# Minibinder substitutions against a bacterial nucleotidyltransferase domain-containing protein

Target sequence: MAEELTPTPASARHLTEVRRIVLAGLRGYRARLYLFGSWAKGTASRNSDIDVAVWPEEPIPRHVLSAIREALDESRVLYPVDLVDLSEAPARLRERVMREGRPWND

Starting minibinder: SEAERRRLRLFKEFKRLQRIIYRLYKEAKEAAPGSEEYRELDRRNRSFLDAFDEFLDDGDLDRAEAQIRRFKRLLRRR

Modelled complex:
């Protein structure tokens, strides 16, 4: 039943745009960016949101993350984006990102 | 141009519907996974994303408008 497991060209474009928007919003801050969840594992379906994690290496003001979320919401990205700040996340979520996440800012 | 203005209007309508349809799907997924309501909302969200993707890829405005009308009718169900 989880048929569409491989990103289509249109799906790949959306991942690229999400990465671009998030990196632009984090400009000037030292942070690690990860794609995680079903898109990172290659098991995403049509209904999967895009899971993105930020691991700050210095304090990042909350308004910076809010602005990124607003930009994503108003973009041409088809899929909902879940942007998570790992410095404030439960340990289970940090462990999940370390286990299955793909670095996005190398 | 008038076509560019119409395309932007339809894009905004798709984004509004996206938020509503996804929220209903997620609420059902959290509250009643495996229910018929959840499966219906899952199918609806998939169908909606196909329509939106087609609009973004093709840009046929008459078809896009018909799809929007279809999804608005589905959201009005009793």
């Amino acid at each position: 039943m989880a048929e569409e497991l491989t990103p289509t060209p249109a799906s790949a474009r959306h991942l690229t745009e999400v990465r671009r928007i998030v990196l632009a919003g984090l400009r000037g801050y030292r942070a690690r960016l990860y794609l995680f969840g079903s898109w990172a594992k290659g098991t995403a379906s049509r209904n999967s949101d895009i899971d993105v994690a930020v691991w700050p290496e210095e304090p990042i003001p909350r308004h910076v993350l809010s602005a990124i979320r607003e930009a994503l919401d108003e973009s041409r990205v088809l899929y909902p984006v879940d942007l998570v700040d790992l410095s404030e996340a439960p340990a289970r979520l940090r462990e999940r990102v370390m286990r299955e996440g793909r670095p996005w800012n190398d | 141009s008038e076509a560019e203005r119409r395309r932007l209007r339809l894009f905004k309508e798709f984004k509004r519907l996206q938020r509503i349809i996804y929220r209903l799907y997620k609420e059902a997924k959290e509250a009643a996974p495996g229910s018929e309501e959840y499966r219906e909302l899952d199918r609806r969200n998939r169908s909606f994303l196909d329509a939106f993707d087609e609009f973004l890829d093709d840009g046929d405005l008459d078809r896009a408008e018909a799809q929007i009308r279809r999804f608005k009718r589905l959201l009005r169900r009793r």

The site centred on two loops of the target, one carrying Arg46, Asn47 and Asp49, the other running from Ser75 to Pro80, just beyond the helical Asp73. Binder helix 1 lay mainly along the second loop, while helix 2 met target Arg46, Asn47 and Leu78. All structures and outcomes here came from computational prediction, and none was tested experimentally.

In each round, a script made substitutions in the best design so far, called the parent. Substitutions always refer to the binder.

## Around target Asn47 and Pro80

In round 1, Asp42Ala + Arg46Ser in helix 2 was predicted to strengthen binding. Ala42 gave up one hydrogen bond to target Asn47 but kept the one made through its backbone. Binder Arg46 had rested against the target's own Arg46, so serine may have relieved charge repulsion while preserving contact. Elsewhere, binder Leu49 reached target Tyr79, and binder Asp57 formed a salt bridge with target Arg13. Both substitutions were kept.

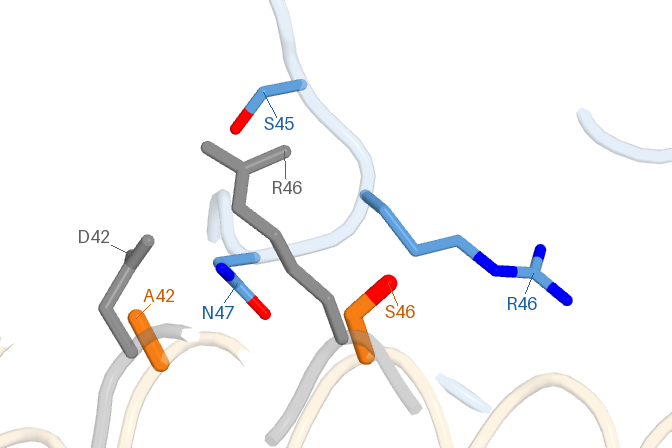
Arg46Ser + Asp42Ala beside target Ser45, Arg46 and Asn47, with old side chains gray, new ones orange and target residues blue. In every panel, a dashed line is a polar contact in that particular model; the text counts only contacts that most of the models share.

Round 2 introduced Gln18His in helix 1, which was predicted to bind more tightly. Glutamine had hydrogen-bonded to the backbone of target Leu78, whereas histidine lay against target Pro80. A flat ring probably suited the proline surface, although binder Leu49 lost a backbone hydrogen bond to target Arg46. This variant became the parent.

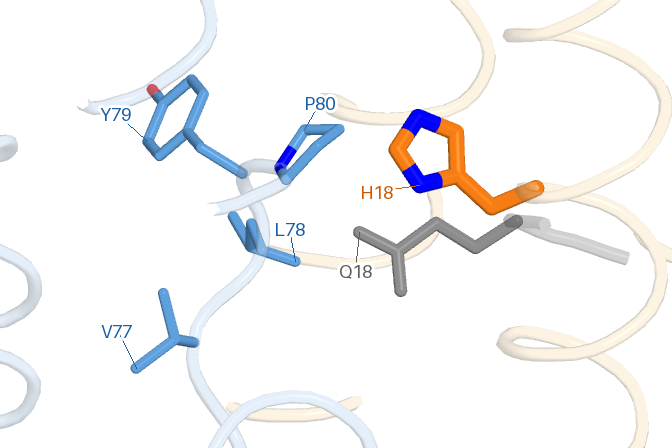
Gln18His beside target Val77, Leu78, Tyr79 and Pro80.

Ala42Gln + Asn45Leu, tried in helix 2 in round 3, was predicted to impair binding severely and was discarded. The variant could not be placed reliably on the target. Leucine's side chain cannot reproduce the hydrogen bond from binder Asn45 to target Asn47, and glutamine may have crowded a spot where Ala42 only grazed that residue.

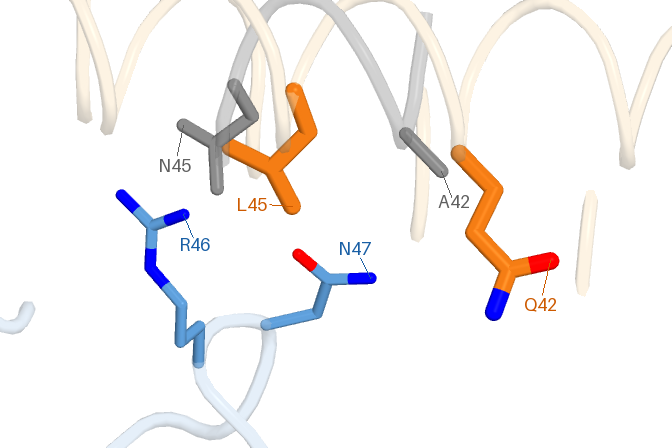
Asn45Leu + Ala42Gln near target Arg46 and Asn47.

## Along target Arg46 and Leu78

Round 4 tested Ser46Ile + Phe52Ile in helix 2. The pair was predicted to bind far more weakly and was dropped. With no dependable model of the complex, the cause was uncertain. Isoleucine may have been too bulky where Ser46 skimmed target Arg46 and Asn47, or a poor substitute for the Phe52 ring against target Leu78.

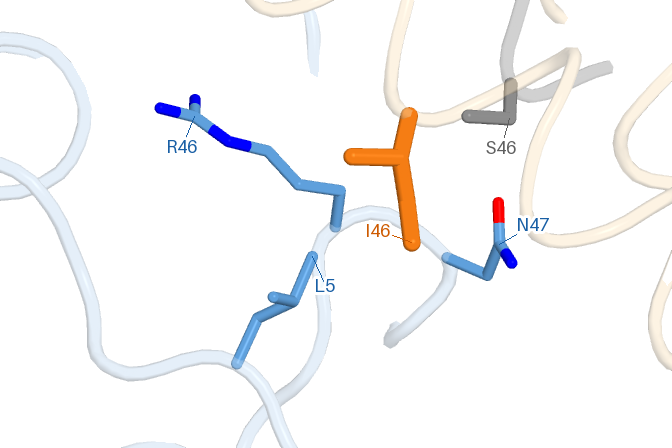
Ser46Ile with target Leu5, Arg46 and Asn47.

In round 5, Asp50Ile + Leu56Lys + Asp57Tyr, also in helix 2, was predicted to weaken binding greatly, leaving the parent in place. Again, no reliable arrangement emerged. The set removed the salt bridges from binder Asp50 to target Arg46 and from binder Asp57 to target Arg13. It also put a positive charge where Leu56 had contacted target Leu78 and Arg76, plausibly a poor match for so many arginines.

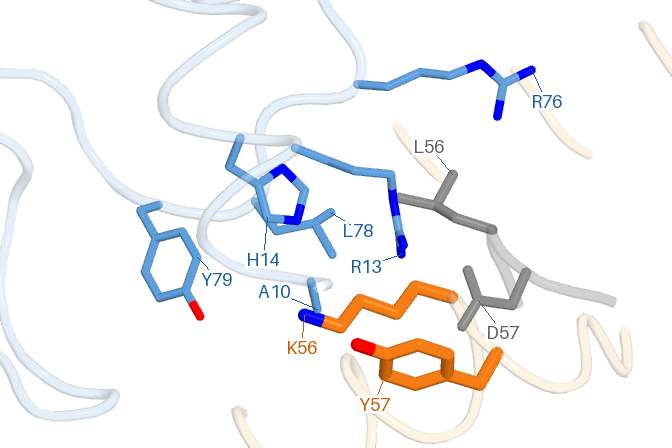
Leu56Lys + Asp57Tyr near target Arg13, His14, Arg76 and Leu78.

Round 6 made Ser46Asp + Leu56Tyr in the same helix; this was predicted to bind much worse and was rejected. Asp46 made only marginal contact with target Arg46 despite their opposite charges. Tyr56 leaned on target Arg13, abandoning leucine's contact with target Leu78 and backbone hydrogen bond to target Arg76. Binder Lys12 gained a salt bridge to target Glu74, but His18 and Tyr22 left target Pro80, and Leu49 left target Leu78. The binder appeared to have slipped off its nonpolar footing.

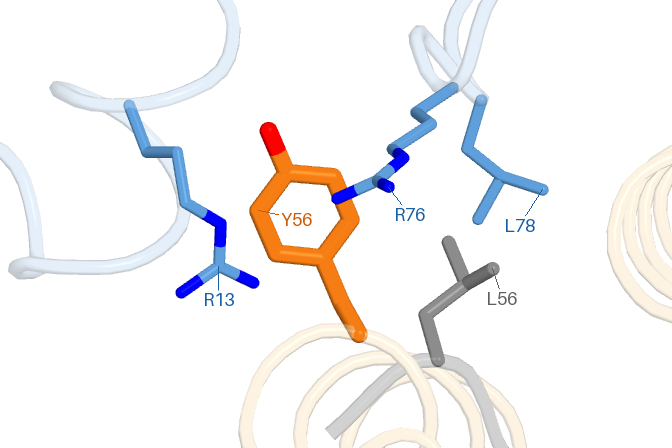
Leu56Tyr with target Arg13, Arg76 and Leu78.

Spanning helices 1 and 2, Arg19Lys + Tyr22His + Leu49Val + Phe52Tyr in round 7 was predicted to improve binding. Lys19 preserved the salt bridge to target Asp73, and Val49 kept leucine's contacts with target Arg46, Leu78 and Tyr79. His22 stayed on target Pro80 and added a hydrogen bond to target Asp49. Tyr52 stayed on target Leu78, reached His14 and hydrogen-bonded to the Arg76 backbone.

Binder His18 also gained a hydrogen bond to the target Leu78 backbone, and binder Lys26 paired with target Asp49, while binder Asp53 let go of target Arg46 and Leu78. Rings combining packing with hydrogen bonding may explain the gain, though none was tested alone. All four substitutions were carried forward.

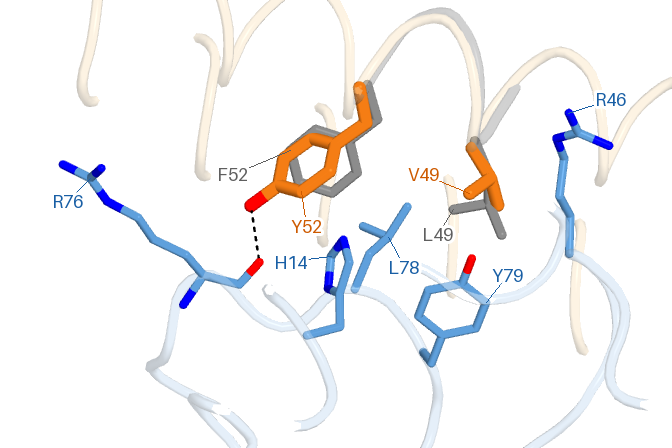
Leu49Val + Phe52Tyr near target His14, Arg46, Arg76, Leu78 and Tyr79, with the old binder superimposed on the new pose.

## Charged and polar contacts of both helices

Round 8 combined Phe14Ser + Lys15Leu + Asp50Ser, across helices 1 and 2. The variant was predicted to bind far worse and was set aside, having yielded no trustworthy complex. Binder Lys15 had hydrogen-bonded to the backbone of target Asp73, Ser75 and Val77, which a leucine side chain cannot do. That loss was a likely contributor, alongside removal of the Asp50 salt bridge to target Arg46; Phe14 had only brushed target Leu78.

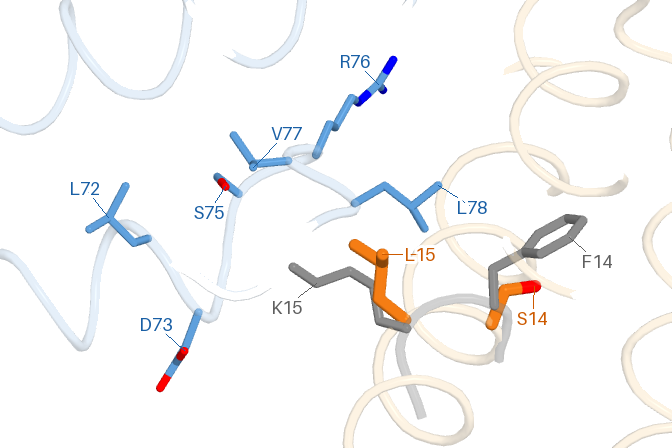
Lys15Leu + Phe14Ser beside the target segment from Leu72 to Leu78.

In round 9, Lys26Asn + Asp53Thr, one in each contacting helix, was predicted to weaken binding sharply and was not retained. Asn26 lost the salt bridge to target Asp49. Binder Asp53, by now paired with target Arg13 and hydrogen-bonded to His14, gave way to a threonine that merely skimmed target Ala10. Short neutral side chains seemed unable to replace these charged links.

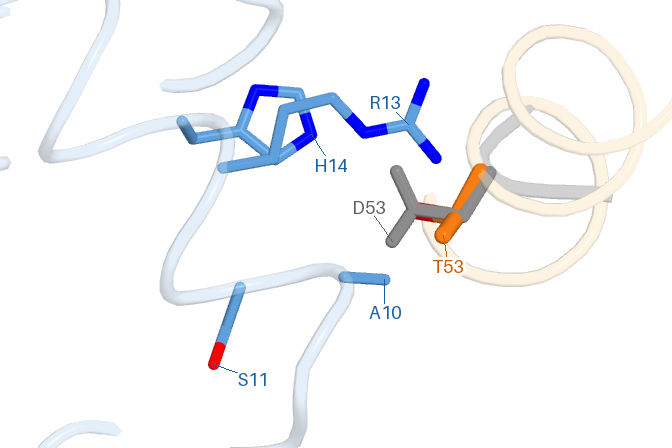
Asp53Thr with target Ala10, Ser11, Arg13 and His14.

Lys15Glu + Asp57Glu, in helices 1 and 2 in round 10, was predicted to bind much more weakly, so the parent stood. The binder's placement was uncertain. Glutamate at 15 would present a negative charge to the target backbone carbonyls that lysine had engaged. This seemed more disruptive than lengthening the acidic partner of target Arg13, but the two were not separated.

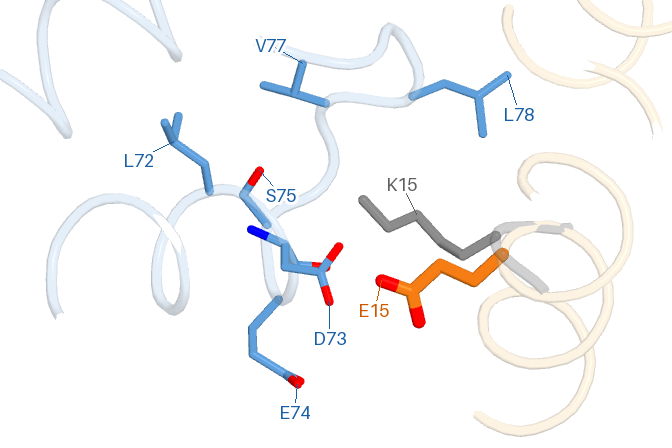
Lys15Glu near target Asp73, Ser75 and Val77, with the variant superimposed on the earlier design's pose.

Round 11 tested Arg7Gln + Asp50Glu + Tyr52Asn + Asp57Val, again across both helices, which was predicted to impair binding and was discarded. Gln7 gained a hydrogen bond to target Arg76, and Glu50 maintained the salt bridge to target Arg46. However, Asn52 kept only a faint contact with target Leu78, and Val57 traded the target Arg13 salt bridge for contact with Leu78. Binder His18 and Val49 no longer rested on that leucine, suggesting poorer coverage of it overall.

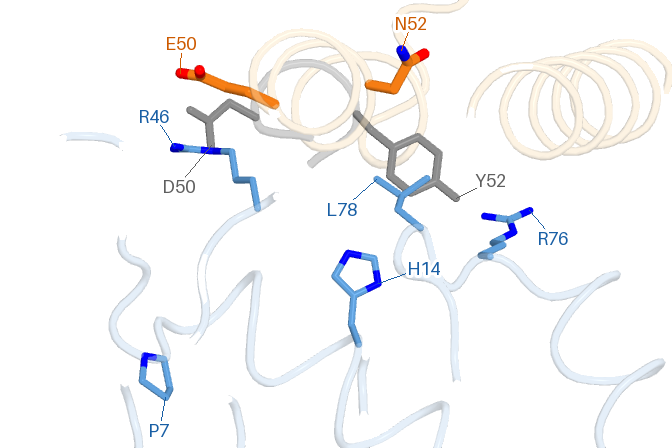
Tyr52Asn + Asp50Glu near target His14, Arg46, Arg76 and Leu78.

In round 12, Asn45Glu + Asp50Leu in helix 2 was predicted to bind better and formed the next parent. Glu45 kept the hydrogen bond to target Asn47, and its longer side chain added packing there. Leu50 gave up the salt bridge to target Arg46, while binder Ser46 gained a hydrogen bond to that arginine. The bridge was thus dispensable here, so its loss need not explain rounds 5 and 8.

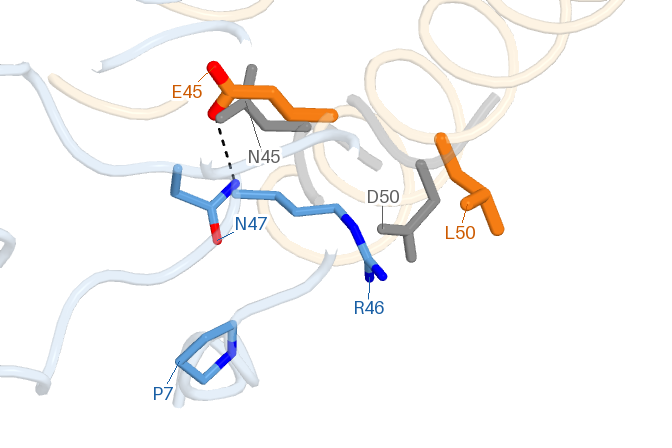
Asn45Glu + Asp50Leu with target Pro7, Arg46 and Asn47.

## The Arg76 and Asn47 flanks

Round 13 brought Phe11Val + Tyr25Glu + Leu56Tyr + Asp57Ala to helices 1 and 2. The set was predicted to bind more weakly and was dropped. Tyr56 extended leucine's contact with target Arg13 to His14 and Arg76. Yet Val11 scarcely reached target Ser75 and Arg76, Glu25 scarcely reached target Asn47, and Ala57 lost the target Arg13 salt bridge. Binder Glu45 also lost its hydrogen bond to target Asn47. Together, these losses probably outweighed the additions.

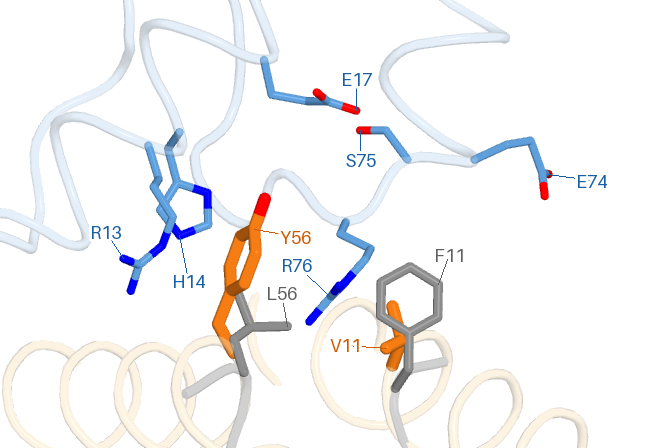
Leu56Tyr + Phe11Val near target Arg13, His14, Ser75 and Arg76.

With Phe11Leu + Lys15His in helix 1, round 14 was predicted to leave binding essentially unchanged, and the parent was retained. Leu11 lost phenylalanine's contacts with target Ser75 and Arg76. His15 hydrogen-bonded to the backbone of target Ser75 and Val77, though no longer Asp73, and lay against Arg76 and Leu78. Another hydrogen-bond donor therefore appeared acceptable at 15.

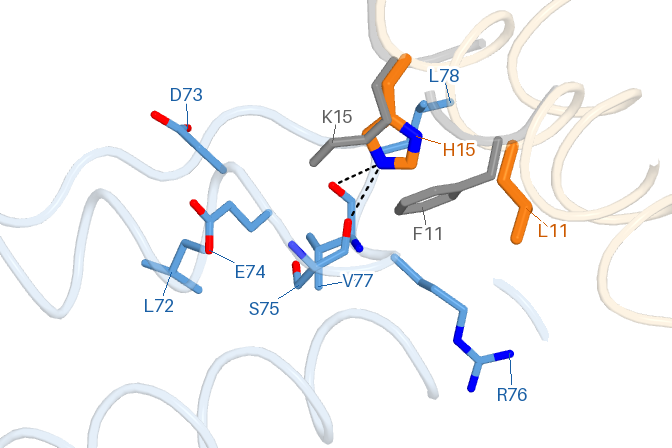
Lys15His + Phe11Leu beside the target segment from Leu72 to Leu78.

In round 15, Phe11Ile + Gln67Glu + Arg78Phe was predicted to strengthen binding, and all three were kept. Ile11 in helix 1 held on to target Arg76 but not Ser75, and binder Arg7 came close to the like-charged target Arg76. Binder positions 67, in helix 3, and 78, at the C-terminus, had no persistent target contact before or after. The contacts did not explain this gain.

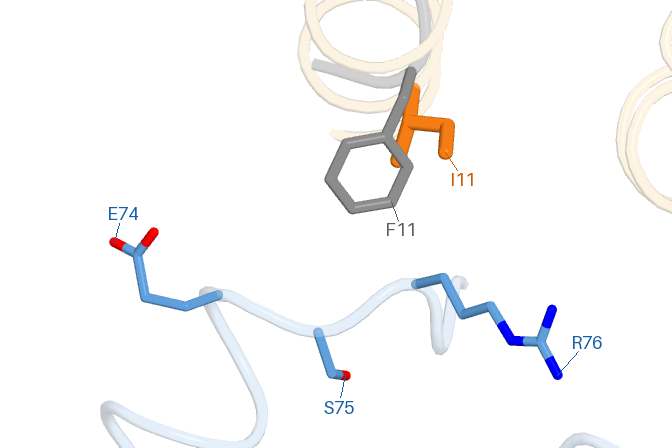
Phe11Ile with target Glu74, Ser75 and Arg76.

Round 16 made Glu45Tyr in helix 2, which was predicted to impair binding greatly and was rejected. Tyrosine still lay against target Asn47 but lost the hydrogen bond, and binder Ala42 lost its own backbone bond to that residue. Farther away, binder Ile11 and Lys15 lost packing against target Arg76 and Leu78, respectively. The bulky ring may have displaced the binder.

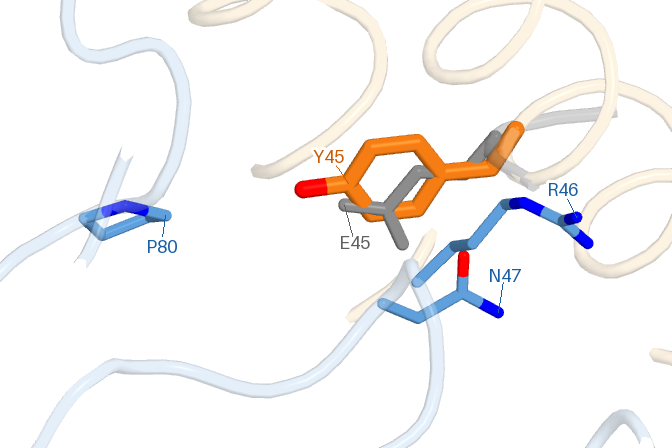
Glu45Tyr with target Arg46, Asn47 and Pro80.

## The whole interface

The best design came from round 15 and carried the substitutions of rounds 1, 2, 7, 12 and 15. It was predicted to bind far more tightly than the starting design, with a confidently modelled interface.

Final minibinder: SEAERRRLRLIKEFKRLHKIIHRLYKEAKEAAPGSEEYRELARRESSFVLAYDEFLDDGDLDRAEAEIRRFKRLLRRF

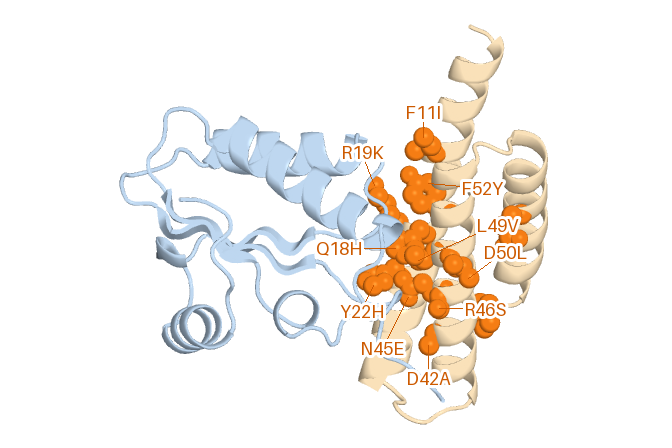
The final complex, with the target pale blue, the binder pale orange and side chains that differ from the start as orange spheres.

The predictions favored covering target Leu78, Tyr79 and Pro80 with a nonpolar side chain at binder position 49 and rings able to hydrogen-bond at 18, 22 and 52. They favored a donor at 15, lysine or histidine, for the target loop backbone. Near target Arg46 and Asn47, small residues suited 42 and 46, and a flexible hydrogen-bonding side chain such as glutamate suited 45. The preferred designs also placed positive charges at 19 and 26 opposite target Asp73 and Asp49, and aspartates at 53 and 57 by target His14 and Arg13. Position 50 did not need a charge.

The clearest substitution to avoid was tyrosine at 45. Leucine at 45, leucine or glutamate at 15, isoleucine or aspartate at 46, loss of the ring at 52, lysine or tyrosine at 56, and replacement of Lys26, Asp53 or Asp57 all accompanied weaker predicted binding, but only in combinations, so their individual costs remained uncertain.